# Tuning a minibinder against a Treponema methyltransferase

The target is a SAM-dependent methyltransferase from Treponema, or possibly one domain of it. The binder is a 63-residue miniprotein.

Target sequence: MGKNFSRNQKRENRNEADFYQTPYCLTKALLEYFSQKEIDLSNLYLDKIRIADYCCGKQAIGQVISSFLKEKNILNVFLLETDLNKGVDFLNIKKMGENKFHFGIQPEIGIMNPPFKLFNKWVEKCFEVFTVGFALLAPTTYLQGVSRFNKNGTGIFQNKDYPLTHVLTFNRYPMLSAELREDGKIETGMQALSWFIFQKGKPNITLHDWLDIDEYVLRKR

Starting binder: MELEYQISKNVTMTAIIKNKKMLVIVREKSSDEPDDDTEEEIAEKIEEALEEAEEKKKEYYSQ

The site centres on an exposed target strand running from V77 to E81. Beside it lie a helix bearing S66, L69 and K70, and loops carrying Q59, N73, L75, N76, T82, M96, H102 and F103. The binder's third strand pairs with the target strand through backbone hydrogen bonds, while its second strand and its helix cover the flanks.

Every structure and every effect on binding described here is computed, not measured. Each trial alters the working design, meaning the best one so far, and is compared with it.

## 1. I46W

With I46W in the binder's helix, predicted affinity is lower. Isoleucine rests against target F103. Tryptophan instead packs on target F78 and I105 and hydrogen bonds to the backbone of F103. Meanwhile, binder E39 loses its own bond to that backbone, binder L50 leaves F78, and binder E28 stops packing on target T82. The large ring probably makes room for itself at its neighbours' expense, so I46 stays.

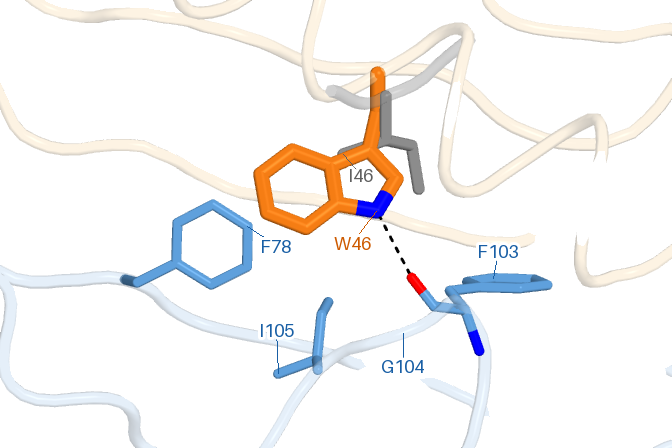
I46W beside target F78, F103 and I105, with the old side chain in gray, the new one in orange and target residues in blue. These views use one predicted model apiece and draw its polar contacts as dashes; the discussion ignores those that don't recur across predictions.

## 2. V11W/L23I

The pair V11W/L23I makes predicted affinity much lower. On the second strand, W11 keeps valine's contact with target F103 and adds L80. On the third, L23 touches target L69, L75 and V77, whereas isoleucine reaches only L75. Binder E28 also loses its hold on target H102 and F103. Either crowding near F103 or poorer packing at position 23 could be responsible, and neither substitution is kept.

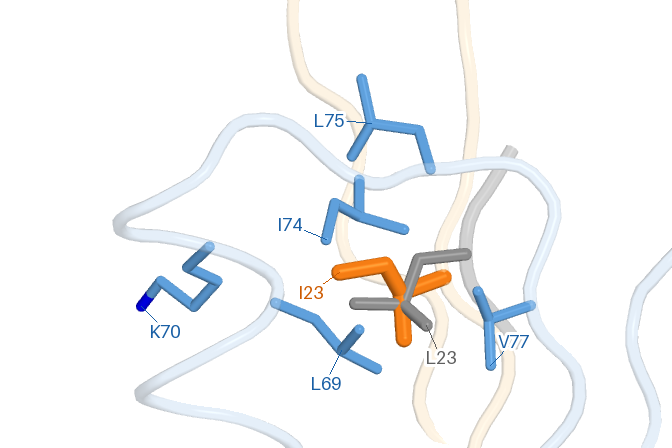
L23I with target L69, L75 and V77.

## 3. L23V

Predicted affinity is much lower for L23V alone. No reliable bound arrangement emerges, so the new contacts cannot be described. Valine is shorter than leucine and, like isoleucine, branches right next to the backbone. That shape may fit poorly into the hydrophobic patch of target L69, L75 and V77. The working design keeps leucine.

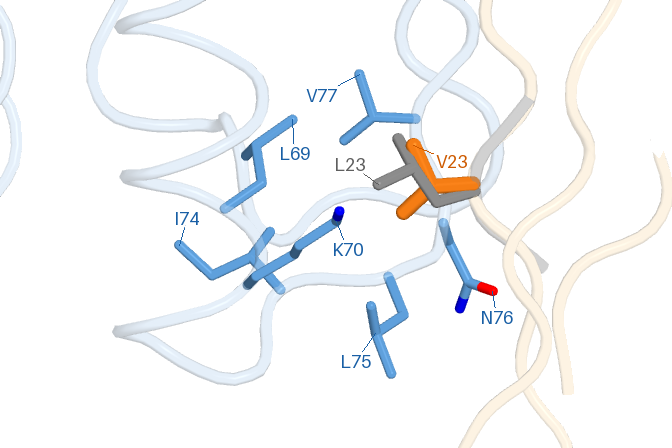
L23V with target L69, L75 and V77 nearby.

## 4. K18Q/S30A

K18Q/S30A gives higher predicted affinity. Glutamine packs on target L75 from the second strand, as lysine does, and loop position 30 has no lasting target contact with either side chain. Binder N19 gains a hydrogen bond to target N73. Removing a positive charge near target K70 may help this edge settle, but the two substitutions are not tested separately. Both enter the working design.

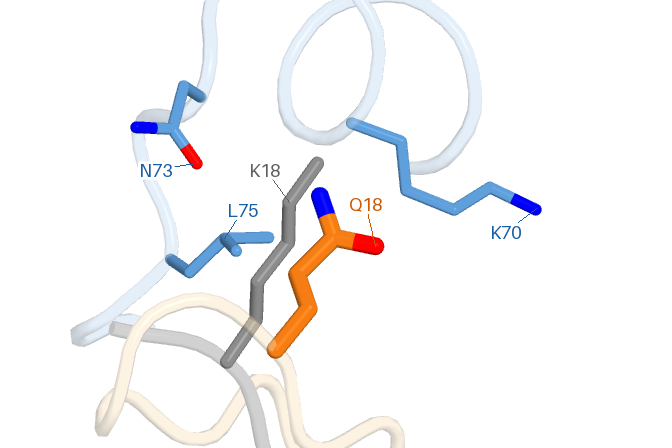
K18Q near target K70, N73 and L75.

## 5. K20G

K20G leaves predicted affinity about the same. Neither lysine nor glycine at this loop position makes steady contact with the target, which likely explains the indifference. Binder M22 gains a backbone hydrogen bond to target N76, without apparent benefit. K20 is retained.

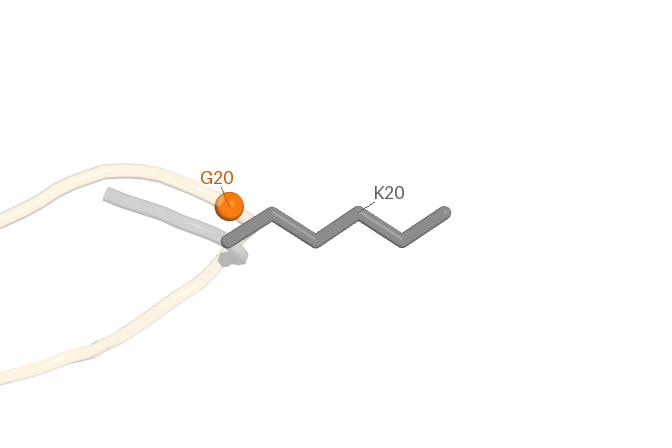
K20G, with no target residue close enough to be drawn.

## 6. L50Q

Predicted affinity is higher with L50Q in the helix. Both side chains pack on target F78, so the differences appear elsewhere: binder I46 now touches F78 too, and binder Q18 hydrogen bonds to target N73. Glutamine offers a short hydrocarbon stem and a polar tip, which may suit a spot between an aromatic ring and the charged target K48. The substitution is carried forward.

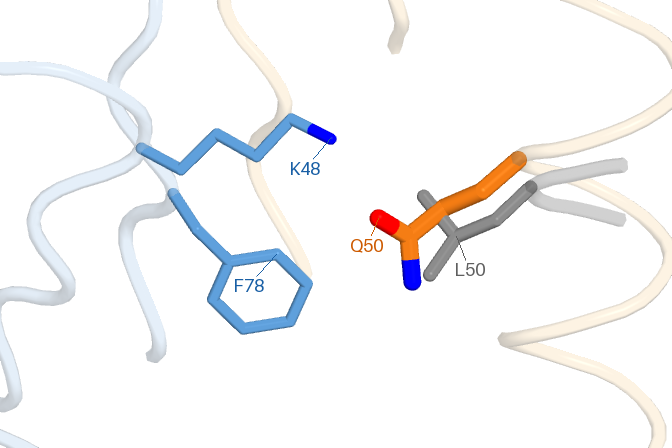
L50Q beside target F78 and K48.

## 7. L23G/I25V

Trimming the third strand with L23G/I25V results in lower predicted affinity. Valine preserves isoleucine's contact with target L79. Glycine forms a backbone hydrogen bond with target L75 but gives up all of leucine's packing, which in the working design covers target S66, L69, L75 and V77. The emptied patch is the likelier cause, although the paired change cannot establish that. Both substitutions are dropped.

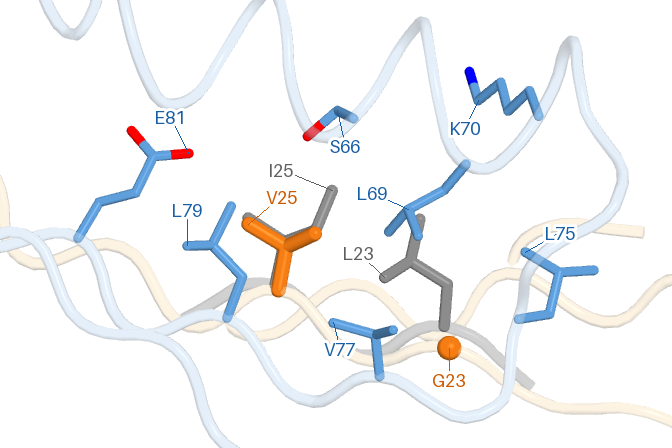
L23G and I25V with target S66, L69, L75, V77 and L79.

## 8. M22V

For M22V, also on the third strand, predicted affinity is lower. Methionine holds target N76 through backbone hydrogen bonding, and valine keeps only part of that bonding. Binder Q18 loses its bond to target N73, and binder R27 stops packing on target E81. Branching near the backbone may disturb the start of the strand, though the contacts give no firm explanation. M22 stays.

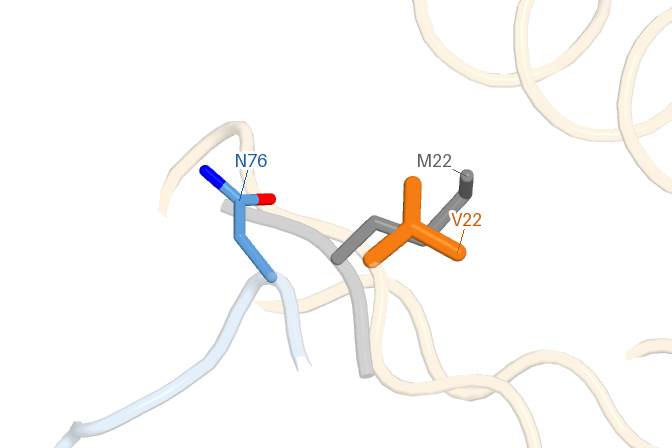
M22V next to target N76.

## 9. L23Q

L23Q yields lower predicted affinity. Glutamine hydrogen bonds to target S66 and to the backbone of L75, and packs on both, but it loses leucine's contacts with target L69 and V77. The new polar bonds apparently do not repay the lost hydrophobic packing. Leucine remains, and its combination of reach, shape and nonpolar character seems hard to replace.

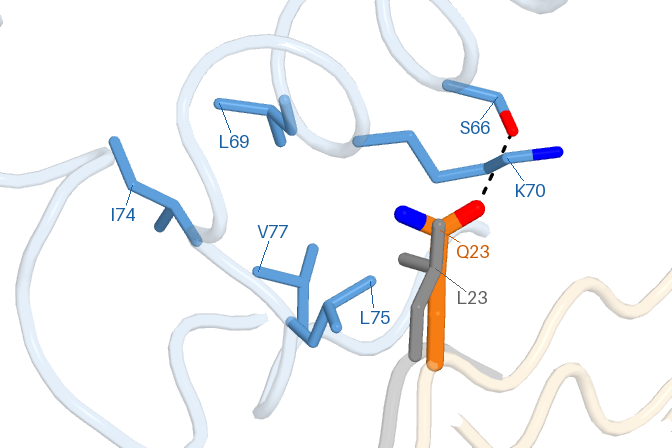
L23Q among target S66, L69, L75 and V77.

## 10. R27H

With R27H on the third strand, predicted affinity is higher. Arginine packs on target Q59 and E81 and forms a salt bridge with E81. Histidine keeps the packing and exchanges the salt bridge for a hydrogen bond to Q59. Binder K21 also gains a bond to the backbone of target N73.

Exposed salt bridges are often worth little because water competes for both charges, and a compact ring has less flexibility to lose on binding. Either effect could contribute here. H27 joins the working design.

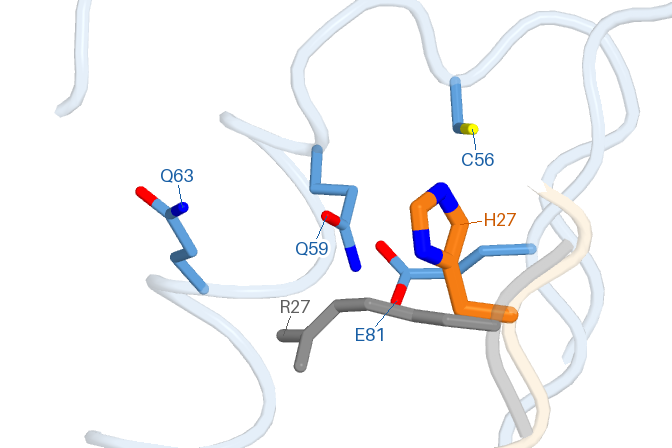
R27H beside target Q59 and E81.

## 11. E40F/E54R

Predicted affinity is essentially unchanged by the helix substitutions E40F/E54R. E40 only grazes target M96, while phenylalanine packs against it. E54 has no steady target contact in the working design, and arginine puts a positive charge near target K48. A packing gain and a repulsion may cancel, or both may be minor. Neither substitution is adopted.

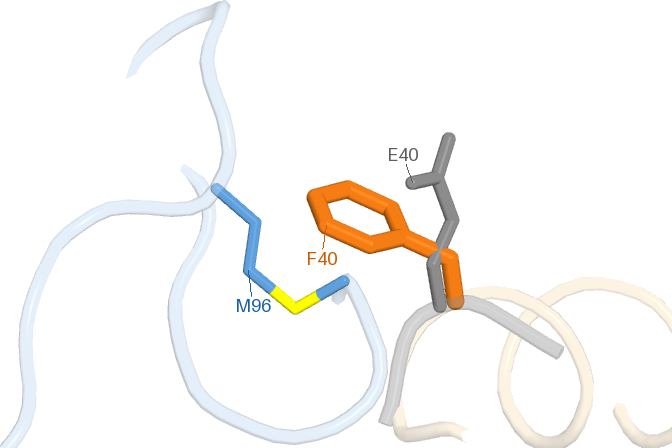
E40F next to target M96.

## 12. K21R/E28H

K21R/E28H, at opposite ends of the third strand, leads to much lower predicted affinity. Arginine packs on target L75 and N76 as lysine does, but lacks its bond to the backbone of N73. Histidine retains glutamate's hydrogen bonds to target T82 and the E81 backbone, yet loses the bond to H102 and the packing on L84. Glutamate's carboxylate may be the better partner for target H102, though both substitutions could share the blame. The working design is unchanged.

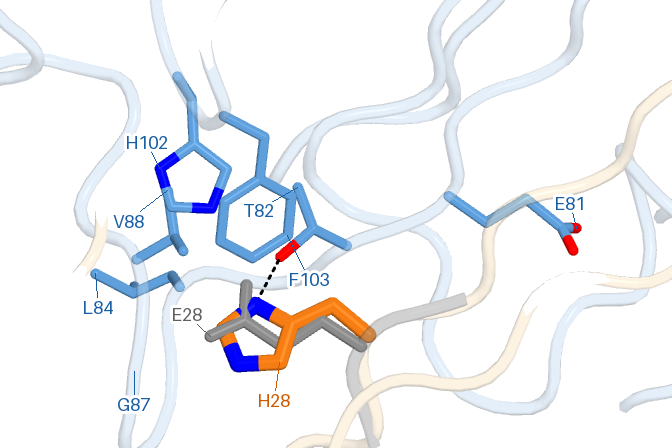
E28H with target E81, T82, L84, H102 and F103.

## 13. I16G/E39A

Predicted affinity is lower with I16G/E39A. Glycine removes the second strand's packing at position 16 against target K70. In the helix, alanine still touches target M96 and F103, but loses glutamate's hydrogen bonds to H102 and the F103 backbone. Binder Q18, K21 and H27 lose hydrogen bonds as well, suggesting a loosening across the interface. The cost cannot be divided between the substitutions, and both are discarded.

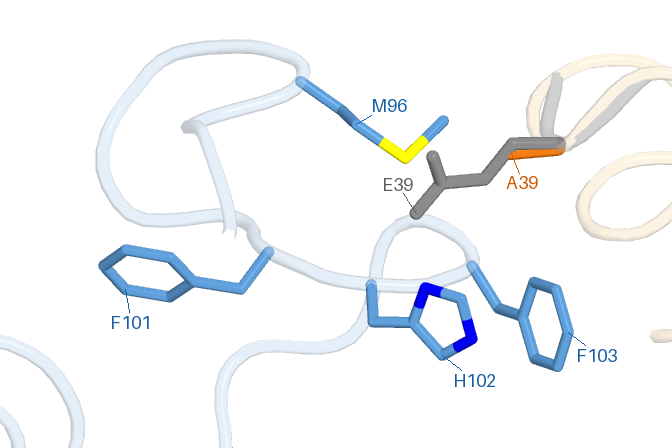
E39A near target M96, H102 and F103.

## 14. E28F

On its own, E28F produces much lower predicted affinity. Phenylalanine keeps the backbone pairing with target E81 and packs on target L80, T82, K86 and F103, but cannot make glutamate's hydrogen bonds to T82 and H102. Binder V11 and E39 also lose contacts with F103. Both replacements tried at position 28 bring in a ring and break the H102 bond, which suggests that a slender hydrogen bond acceptor matters more here than added packing. E28 stays.

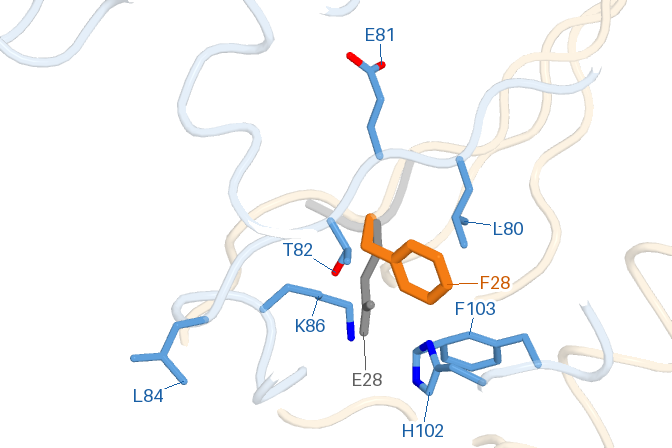
E28F with target L80, T82, K86, H102 and F103.

## 15. M22A/I25V

M22A/I25V leaves predicted affinity at roughly the same level. Alanine lacks methionine's backbone bond to target N76 and merely brushes the nearby residues, while V25 still packs on target L79. Unless the effects offset each other, both smaller side chains are tolerated. This points toward glycine as the problem in trial 7, and suggests that weaker bonding to N76 does not by itself explain trial 8. The pair is not carried forward.

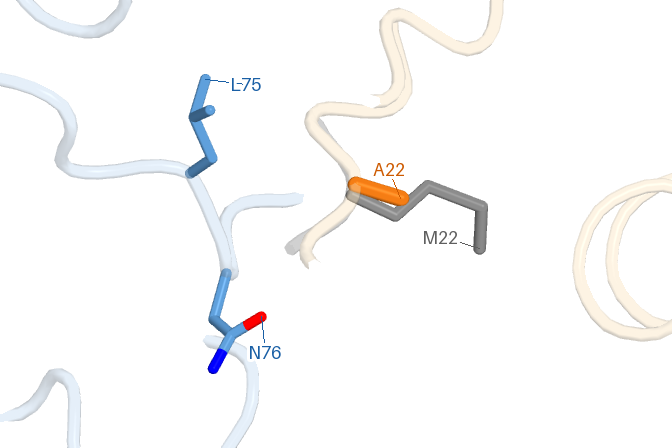
M22A beside target L75 and N76.

## 16. Q50D

Predicted affinity holds about steady with Q50D. Aspartate trades glutamine's packing on target F78 for a salt bridge with target K48, while binder Q18 and M22 lose hydrogen bonds to target N73 and N76. Since both polar residues serve similarly, direct contact with F78 seems optional at this position. Q50 is retained.

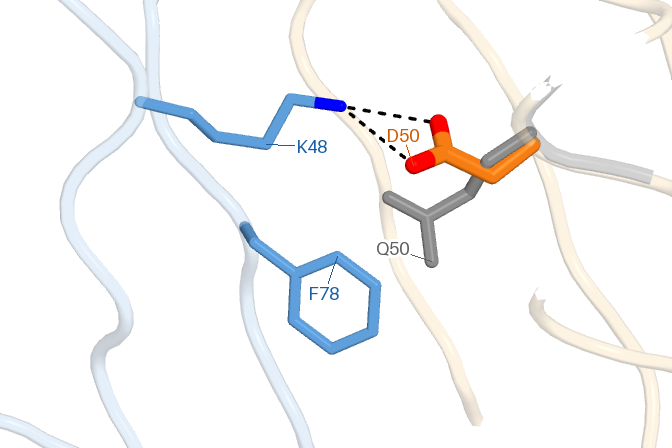
Q50D with target K48 and F78.

## The final design

The best design comes from trial 10 and carries K18Q/R27H/S30A/L50Q. Its predicted affinity is much higher than that of the starting binder, and its interface is modelled with confidence.

Final binder: MELEYQISKNVTMTAIIQNKKMLVIVHEKASDEPDDDTEEEIAEKIEEAQEEAEEKKKEYYSQ

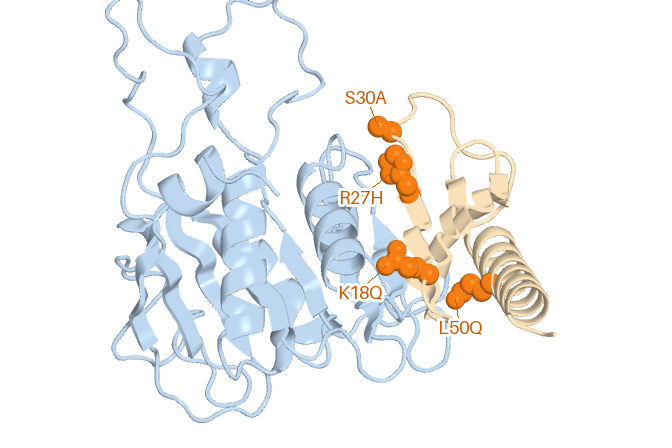
The final complex, with the target in pale blue, the binder in pale orange and the side chains that differ from the start as orange spheres.

## What this target wants from a binder

The predictions favor a binder strand that pairs with target V77, L79 and E81 through the backbone of binder V24, V26 and E28. Two side chains on that strand stand out: leucine at position 23 for the patch around target L75 and V77, and glutamate at position 28 for target T82 and H102. Around target F103, the modelled interface uses modest nonpolar side chains at binder positions 11, 42, 43 and 46, with E39 supplying hydrogen bonds.

At the rim, the predictions favor histidine at binder position 27 and a polar residue, glutamine or aspartate, at 50. Glutamine at 18 is supported only together with alanine at 30. Binder position 20 appears permissive, as do 25, 40 and 54 on the evidence of paired changes.

The predictions argue against shortening L23, branching it near the backbone or making it polar, and against valine at 22, rings at 28, tryptophan at 46 and stripping I16 and E39 together. An added contact is worth pursuing only after checking which existing ones it displaces.